Q: The target is the DUF1272 domain-containing protein from Burkholderiales, and the binder is a nanobody. Both chains are numbered sequentially from their first residue.

Target sequence: MQLSPERNAMLELRPSCEHCAKPLPPHAADARICSYECTFCAACAEQLLQDVCPNCGGGFVPRPIRPARDWKNGNYLGNDPARTEPKYRPVDLAAHAGLVARLRNVPPQER

Starting nanobody sequence: QVQLQESGGGLVQAGGSLRLSCAASGYTISNLWMGWYRQAPGKEREFVAAIFSSGTIIYADSVKGRFTISRDNAKNTVYLQMNSLKPEDTAVYYCAAIDEVTGDEMYWGQGTQVTVSS

Predicted complex (target, then binder):
């Protein structure tokens, strides 16, 4: 038995938007993540969540692409696949609006 | 290129059942994520249920235990069995699909009305 600590700490590629359930495969250009890896499509993150993560209050960034081919060192979807189990946890947008109001004048790097 | 046609909507008494169908053409559904959304008057469209190409299924909490999504690849059709219907389930129901490999845009059907009377 061996352990691969890098694989245990690896960015989790979640298969769908947690708010609207839209699929977000590894190559999706519109996947957005927060620092705790909550995953949303760009439309939800920008238009509904207003760039405030409902779980932590932080900002969103585009999700990095994990390569489909082994270009270097075996670091690719073939060795390190995306999660297959969807996470669906729609945001209570009315409750979220309060968090947005508290943070609207606070740049993400000062939150 | 993918065309989706919903059917099976109608008027039903509370506690009753309906089965919605979504027939796809122009693409094989076994390669698609397929889902159902609904929109009541004055409300935003909300997620109901989906089946991934892998066969993994998710449901909105409000319908879990009452609704069942299934897929018949031979008929290129997705179904939504709706049991124990409530007036709150009244909405236009939309079938949706997206190619999980390209992940570009959702394809939408025209919608079918479901009305649940008390």
């Amino acid at each position: 038995m061996q352990l691969s600590p890098e694989r245990n700490a690896m960015l989790e590629l979640r298969p769908s938007c947690e708010h609207c359930a839209k699929p977000l495969p590894p190559h999706a250009a519109d996947a957005r993540i927060c620092s705790y890896e909550c995953t949303f499509c760009a439309a939800c993150a920008e238009q509904l969540l207003q760039d405030v993560c409902p779980n932590c209050g932080g900002g969103f960034v585009p999700r990095p692409i994990r390569p489909a081919r082994d270009w270097k060192n075996g670091n690719y979807l073939g060795n390190d696949p995306a999660r297959t189990e969807p996470k669906y946890r729609p945001v209570d947008l009315a409750a979220h609006a309060g968090l947005v109001a508290r943070l609207r004048n606070v740049p993400p790097q000062e939150r | 290129q993918v065309q989706l046609q919903e059917s099976g909507g109608g008027l039903v008494q509370a506690g009753g059942s309906l089965r919605l169908s979504c027939a796809a053409s122009g693409y094989t559904i076994s390669n698609l994520w397929m889902g159902w959304y609904r929109q009541a008057p004055g409300k935003e469209r909300e997620f109901v249920a989906a089946i991934f190409s892998s066969g993994t299924i998710i449901y909105a909490d409000s319908v879990k235990g009452r609704f069942t999504i299934s897929r018949d690849n031979a008929k290129n059709t997705v179904y939504l069995q709706m049991n124990s219907l409530k007036p709150e389930d009244t909405a236009v129901y939309y079938c949706a699909a997206i190619d999980e490999v390209t992940g570009d845009e959702m394809y939408w059907g025209q919608g079918t009305q479901v009305t649940v009377s008390s």

All structures and binding effects discussed here are computed, not measured, so experiments could disagree. The first variant carries W33Y in CDR1 and M106V in CDR3. What do these substitutions do?

A: In the parent sequence, W33 lies against the target's P23, and M106 rests on the target's K22. The variant ranks lower in the predictions, so the parent sequence stays. Neither Y33 nor V106 settles into a reliable modelled position. Both new side chains are smaller, which may weaken the contact, but the pair doesn't show which substitution matters more.

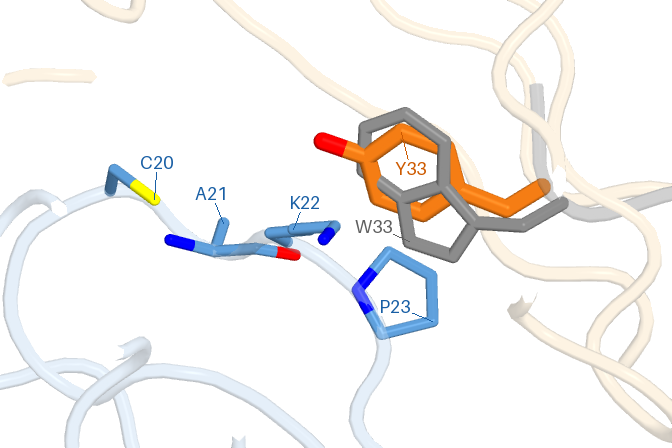
W33Y near target residues C20, A21, K22 and P23, with the old side chain gray, the new one orange and the target blue. Dashes in these pictures mark polar contacts in a single prediction; only those that persist from model to model count as bonds in the text.

Q: Next is T56Q, a single substitution in CDR2. What does T56 touch, and what happens?

A: T56 sits against the target's P86. Predicted affinity is essentially unchanged, and the parent sequence is kept. Q56 still contacts P86 and adds a hydrogen bond to the target's E85. The contacts don't explain why this extra bond brings no predicted gain.

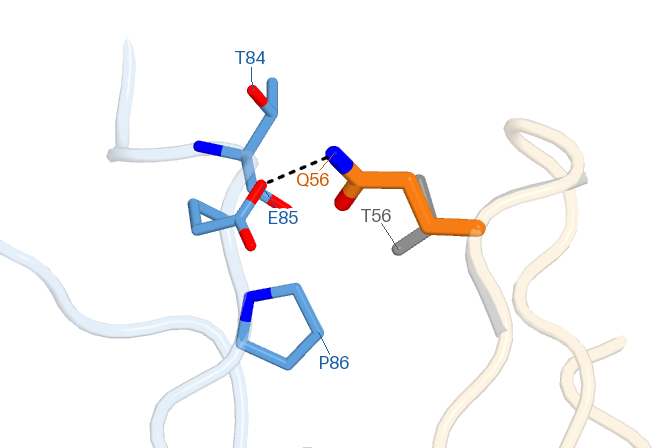
T56Q beside target residues T84, E85 and P86.

Q: What about W33V combined with E100L in CDR3?

A: W33 covers the target's P23, while E100 has only a marginal contact with P25. This variant is predicted to be severely damaging and is not carried forward. Neither new side chain is placed with confidence. Valine lacks tryptophan's broad aromatic surface, a plausible reason for losing the contact with P23, though E100L may contribute too.

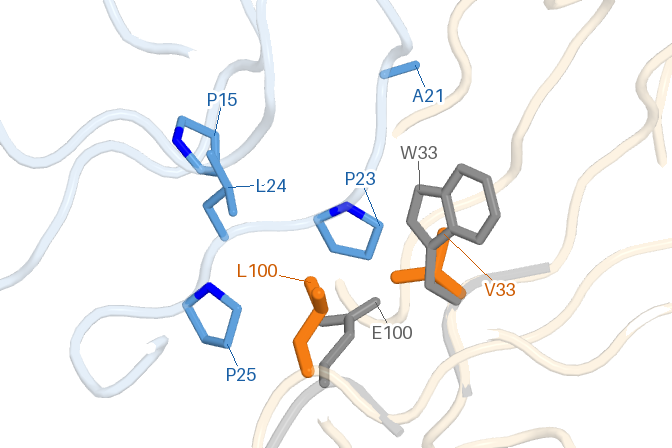
W33V and E100L laid onto the earlier design's pose, with target residues P15, A21, P23, L24 and P25.

Q: The next variant has two CDR3 substitutions, I98E and V101D. What were the old residues doing?

A: I98 rests on the target's P23, and V101 has no lasting contact. Computed binding goes up, and this variant becomes the parent sequence. E98 keeps its contact with P23 and forms a salt bridge with the target's K22, while the backbone of D101 hydrogen-bonds to H27. The opposite charges of E98 and K22 probably help, but the two substitutions aren't separated.

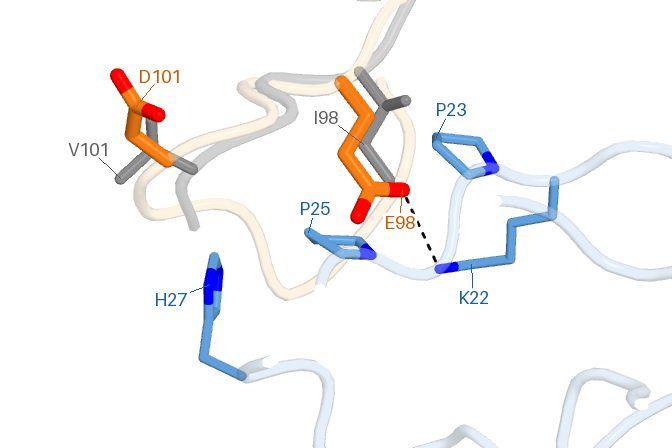
I98E and V101D near target residues K22, P23, P25 and H27.

Q: On that background, W33Y returns, this time with D104S in CDR3. Does the pairing matter?

A: W33 still lies on P23, and D104 makes no steady contact. The variant is predicted to be tolerated, with no clear change in rank, so the parent sequence remains. Y33 touches A21 and P23, and its side chain hydrogen-bonds to the backbone of A21. S104 gains nothing steady, and the binder's F52 trades P15 for S16. Tyrosine's ring and hydroxyl may together make up for the lost tryptophan surface here.

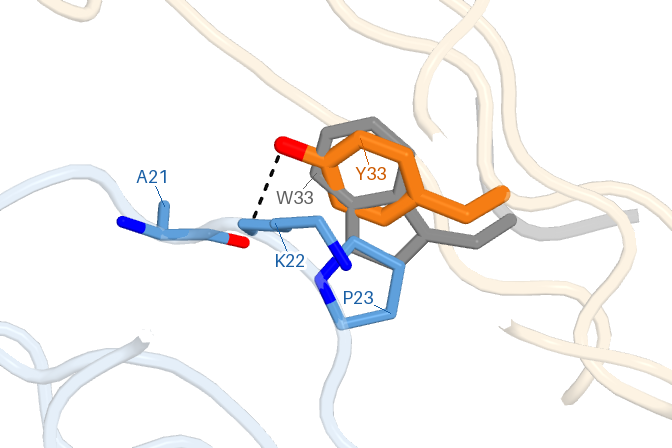
W33Y near target residues A21, K22 and P23.

Q: Now a single CDR3 substitution, G103M. What is at stake there?

A: G103 comes only marginally close to the target's H27. Even so, predicted binding is much weaker with methionine, and the parent sequence is retained. M103 has no dependable modelled placement. Since glycine has no side chain, the likeliest problem is the added bulk.

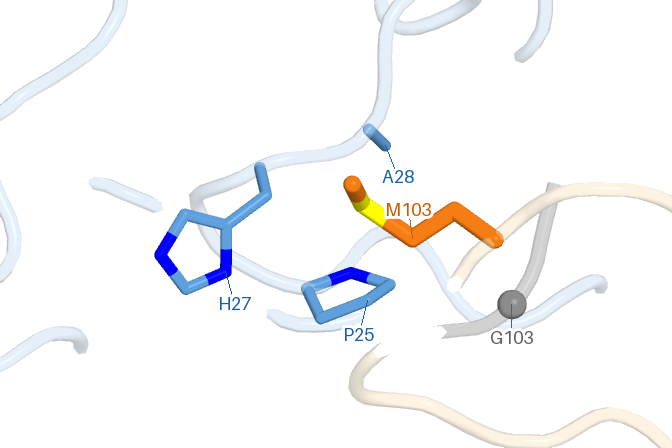
G103M near target residues P25, H27 and A28.

Q: Next, L32A in CDR1 is combined with D104S. Do the original residues touch the target?

A: Neither L32 nor D104 has a steady contact. Yet the variant ranks far higher and becomes the new parent sequence. A32 still touches nothing, whereas S104 contacts D30 and hydrogen-bonds to it. S104 also bonds through its backbone to K22 and through its side chain to the backbone of A29.

Other contacts shift as well. E98 gives up its salt bridge with K22 but reaches P25, F52 adds S16, and the backbone bond to H27 passes from D101 to E100. Replacing an acidic side chain near the acidic D30 may help, but the share owed to L32A is unknown.

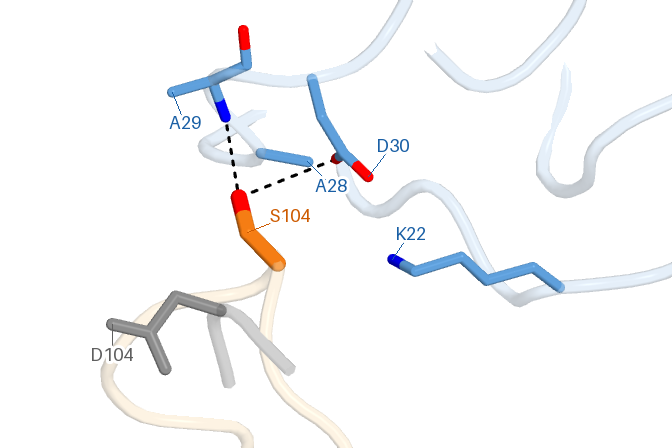
D104S near target residues K22, A28, A29 and D30.

Q: What if W33Y is paired with S104D, restoring the acid at 104?

A: W33 covers P23, and S104 holds the bonds to K22, A29 and D30 just described. The variant is predicted to be strongly damaging and is dropped. Y33 keeps P23 and bonds to the backbone of A21. D104 keeps only its bond to the backbone of A29 and now sits near D30, while F52 loses P15. Repulsion between the two acids is a likely contributor, though W33Y changes at the same time.

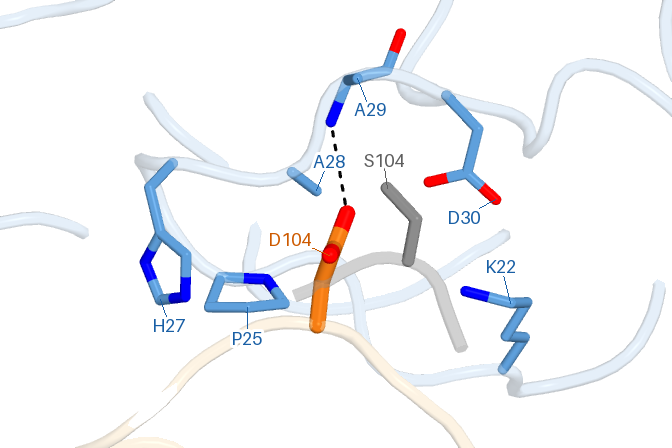
S104D near target residues K22, P25, H27, A28, A29 and D30.

Q: Then come Y59F in CDR2 and E98K in CDR3. How do they fare?

A: Y59 has a slight contact with the target's Y88, and E98 touches P23 and P25. Computed binding drops sharply, and the parent sequence stands. F59 keeps the same slight contact, but K98 retains only P23, and S104 loses its hydrogen bonds to K22, A29 and D30. A positive charge in the neighbourhood of K22 may be unfavourable, although the pair leaves the cause unproven.

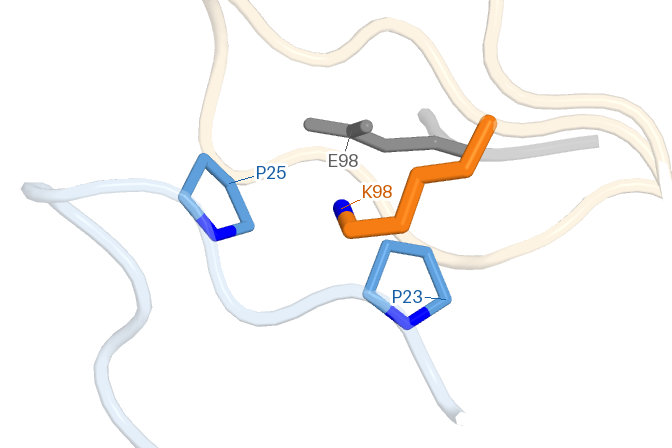
E98K near target residues P23 and P25.

Q: Consider I58A in CDR2 together with G103E.

A: I58 fits against the target's P86 and Y88, and G103 now hydrogen-bonds through its backbone to H27. Predicted affinity is far lower, so neither substitution is kept. The model finds no trustworthy position for A58 or E103. Alanine offers less greasy surface and glutamate adds bulk and charge; either could be responsible.

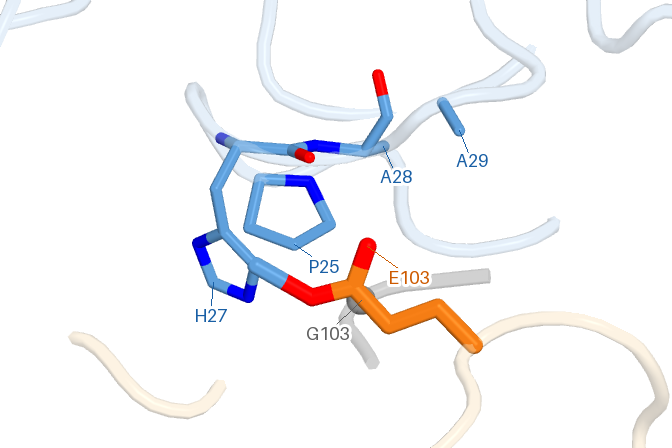
G103E near target residues P25, H27, A28 and A29.

Q: How about W33L with S54G, which changes CDR1 and CDR2 at once?

A: W33 touches P23, and S54 touches the target's T84. The variant ranks far lower, leaving the parent sequence in place. L33 and G54 both lack a confident placement. Leucine is greasy but not aromatic, which may matter against P23, while glycine removes the side chain that met T84. Their effects can't be told apart.

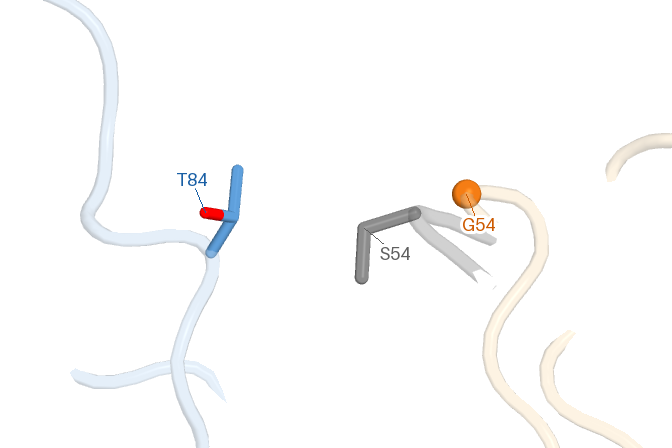
S54G laid onto the earlier design's pose, near target residue T84.

Q: Two neighbours in CDR3 change next: D101E and T102E.

A: D101 is marginally close to H27, and T102 to H27 and A28. The pair is predicted to be highly damaging and is set aside. Neither glutamate holds a steady contact, and S104 loses its bonds to the backbone of A29 and to D30. The longer side chains may disturb the loop that positions S104.

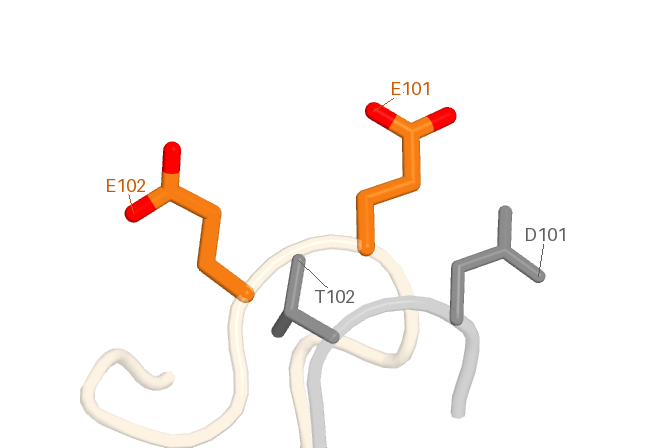
D101E and T102E, with no target residue close enough to be drawn.

Q: What follows from F52V in CDR2 plus S104N in CDR3?

A: F52 spans the target's P15, S16 and P86, and S104 carries its bonds to K22, A29 and D30. Predicted binding is much weaker, and the parent sequence holds. Neither replacement is positioned reliably. Valine loses the aromatic ring and asparagine is larger than serine, so both are suspects.

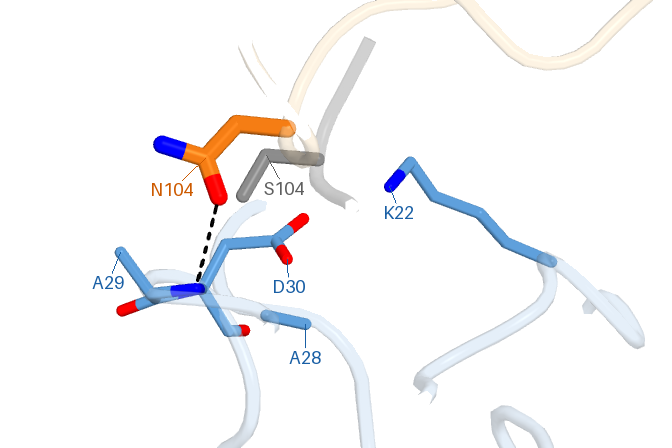
S104N near target residues K22, A28, A29 and D30.

Q: Position 56 comes up again, now as T56W alone.

A: T56 touches only P86. This substitution is predicted to be advantageous, and the variant becomes the parent sequence. W56 reaches across T84, E85 and P86. As nothing else changes, the gain belongs to tryptophan, probably through its large aromatic surface.

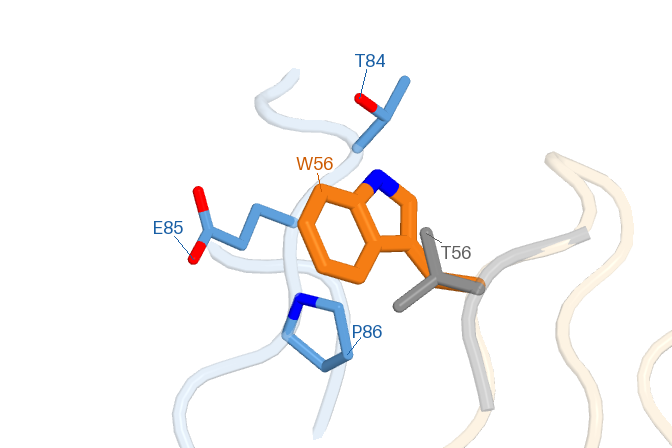
T56W near target residues T84, E85 and P86.

Q: With W56 in place, what do I58R and G103L do?

A: I58 contacts P86 and Y88, and G103 makes its backbone bond to H27. The variant ranks far lower and isn't adopted. Neither R58 nor L103 has a convincing modelled position. A charged side chain at 58 suits a greasy contact poorly, and leucine adds bulk at 103, but the blame can't be divided.

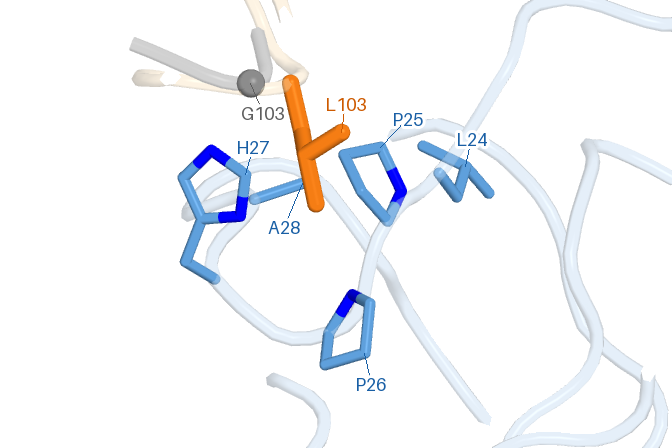
G103L laid onto the earlier design's pose, near target residues L24, P25, P26, H27 and A28.

Q: And W33R on its own?

A: W33 lies on P23. Computed binding falls steeply, and the parent sequence is unchanged. R33 has no reliable placement. Here the loss is due to this substitution alone, probably because arginine replaces an aromatic surface with a flexible, charged chain.

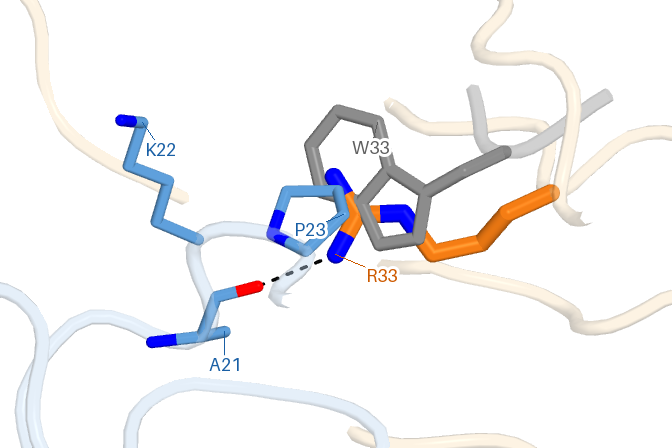
W33R near target residues A21, K22 and P23.

Q: Which design is best overall?

A: It is the parent sequence carrying L32A, T56W, I98E, V101D and D104S, which ranks far higher than the starting nanobody in the predictions.

Final nanobody sequence: QVQLQESGGGLVQAGGSLRLSCAASGYTISNAWMGWYRQAPGKEREFVAAIFSSGWIIYADSVKGRFTISRDNAKNTVYLQMNSLKPEDTAVYYCAAEDEDTGSEMYWGQGTQVTVSS

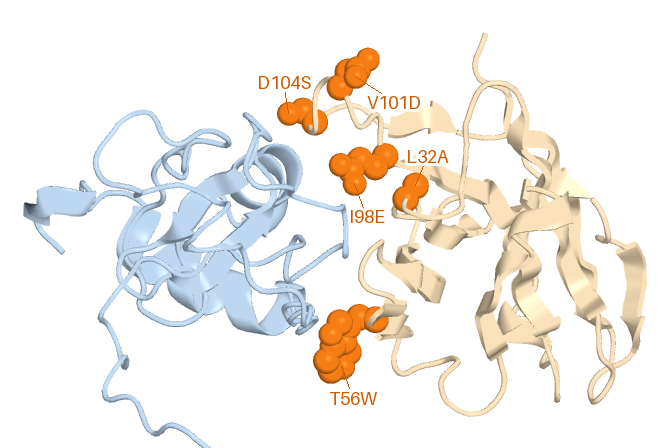
The whole final complex, with the target pale blue, the binder pale orange and the side chains that differ from the start shown as orange spheres.

Q: What does this target want from a binder, then?

A: The predictions favor aromatic and greasy side chains against its proline-containing loops. W33 on P23 is the safest choice there: tyrosine is tolerated in one pairing but not in others, arginine alone is damaging, and valine and leucine appear only in damaging pairs. F52 on P15, S16 and P86, and I58 on P86 and Y88, also look worth keeping, though they were changed only alongside other residues. At 56, a broad tryptophan beats threonine, while glutamine merely matches it.

In CDR3, small and polar is favored near H27 to D30. Keep G103, since methionine alone is damaging and glutamate and leucine fail in pairs. Serine at 104 can bond to K22, A29 and D30, but its benefit depends on context, as one pairing shows no gain. Avoid an acid there, close to D30. At 98, glutamate is favored and lysine looks risky near K22, with the doubt that both were tested in pairs.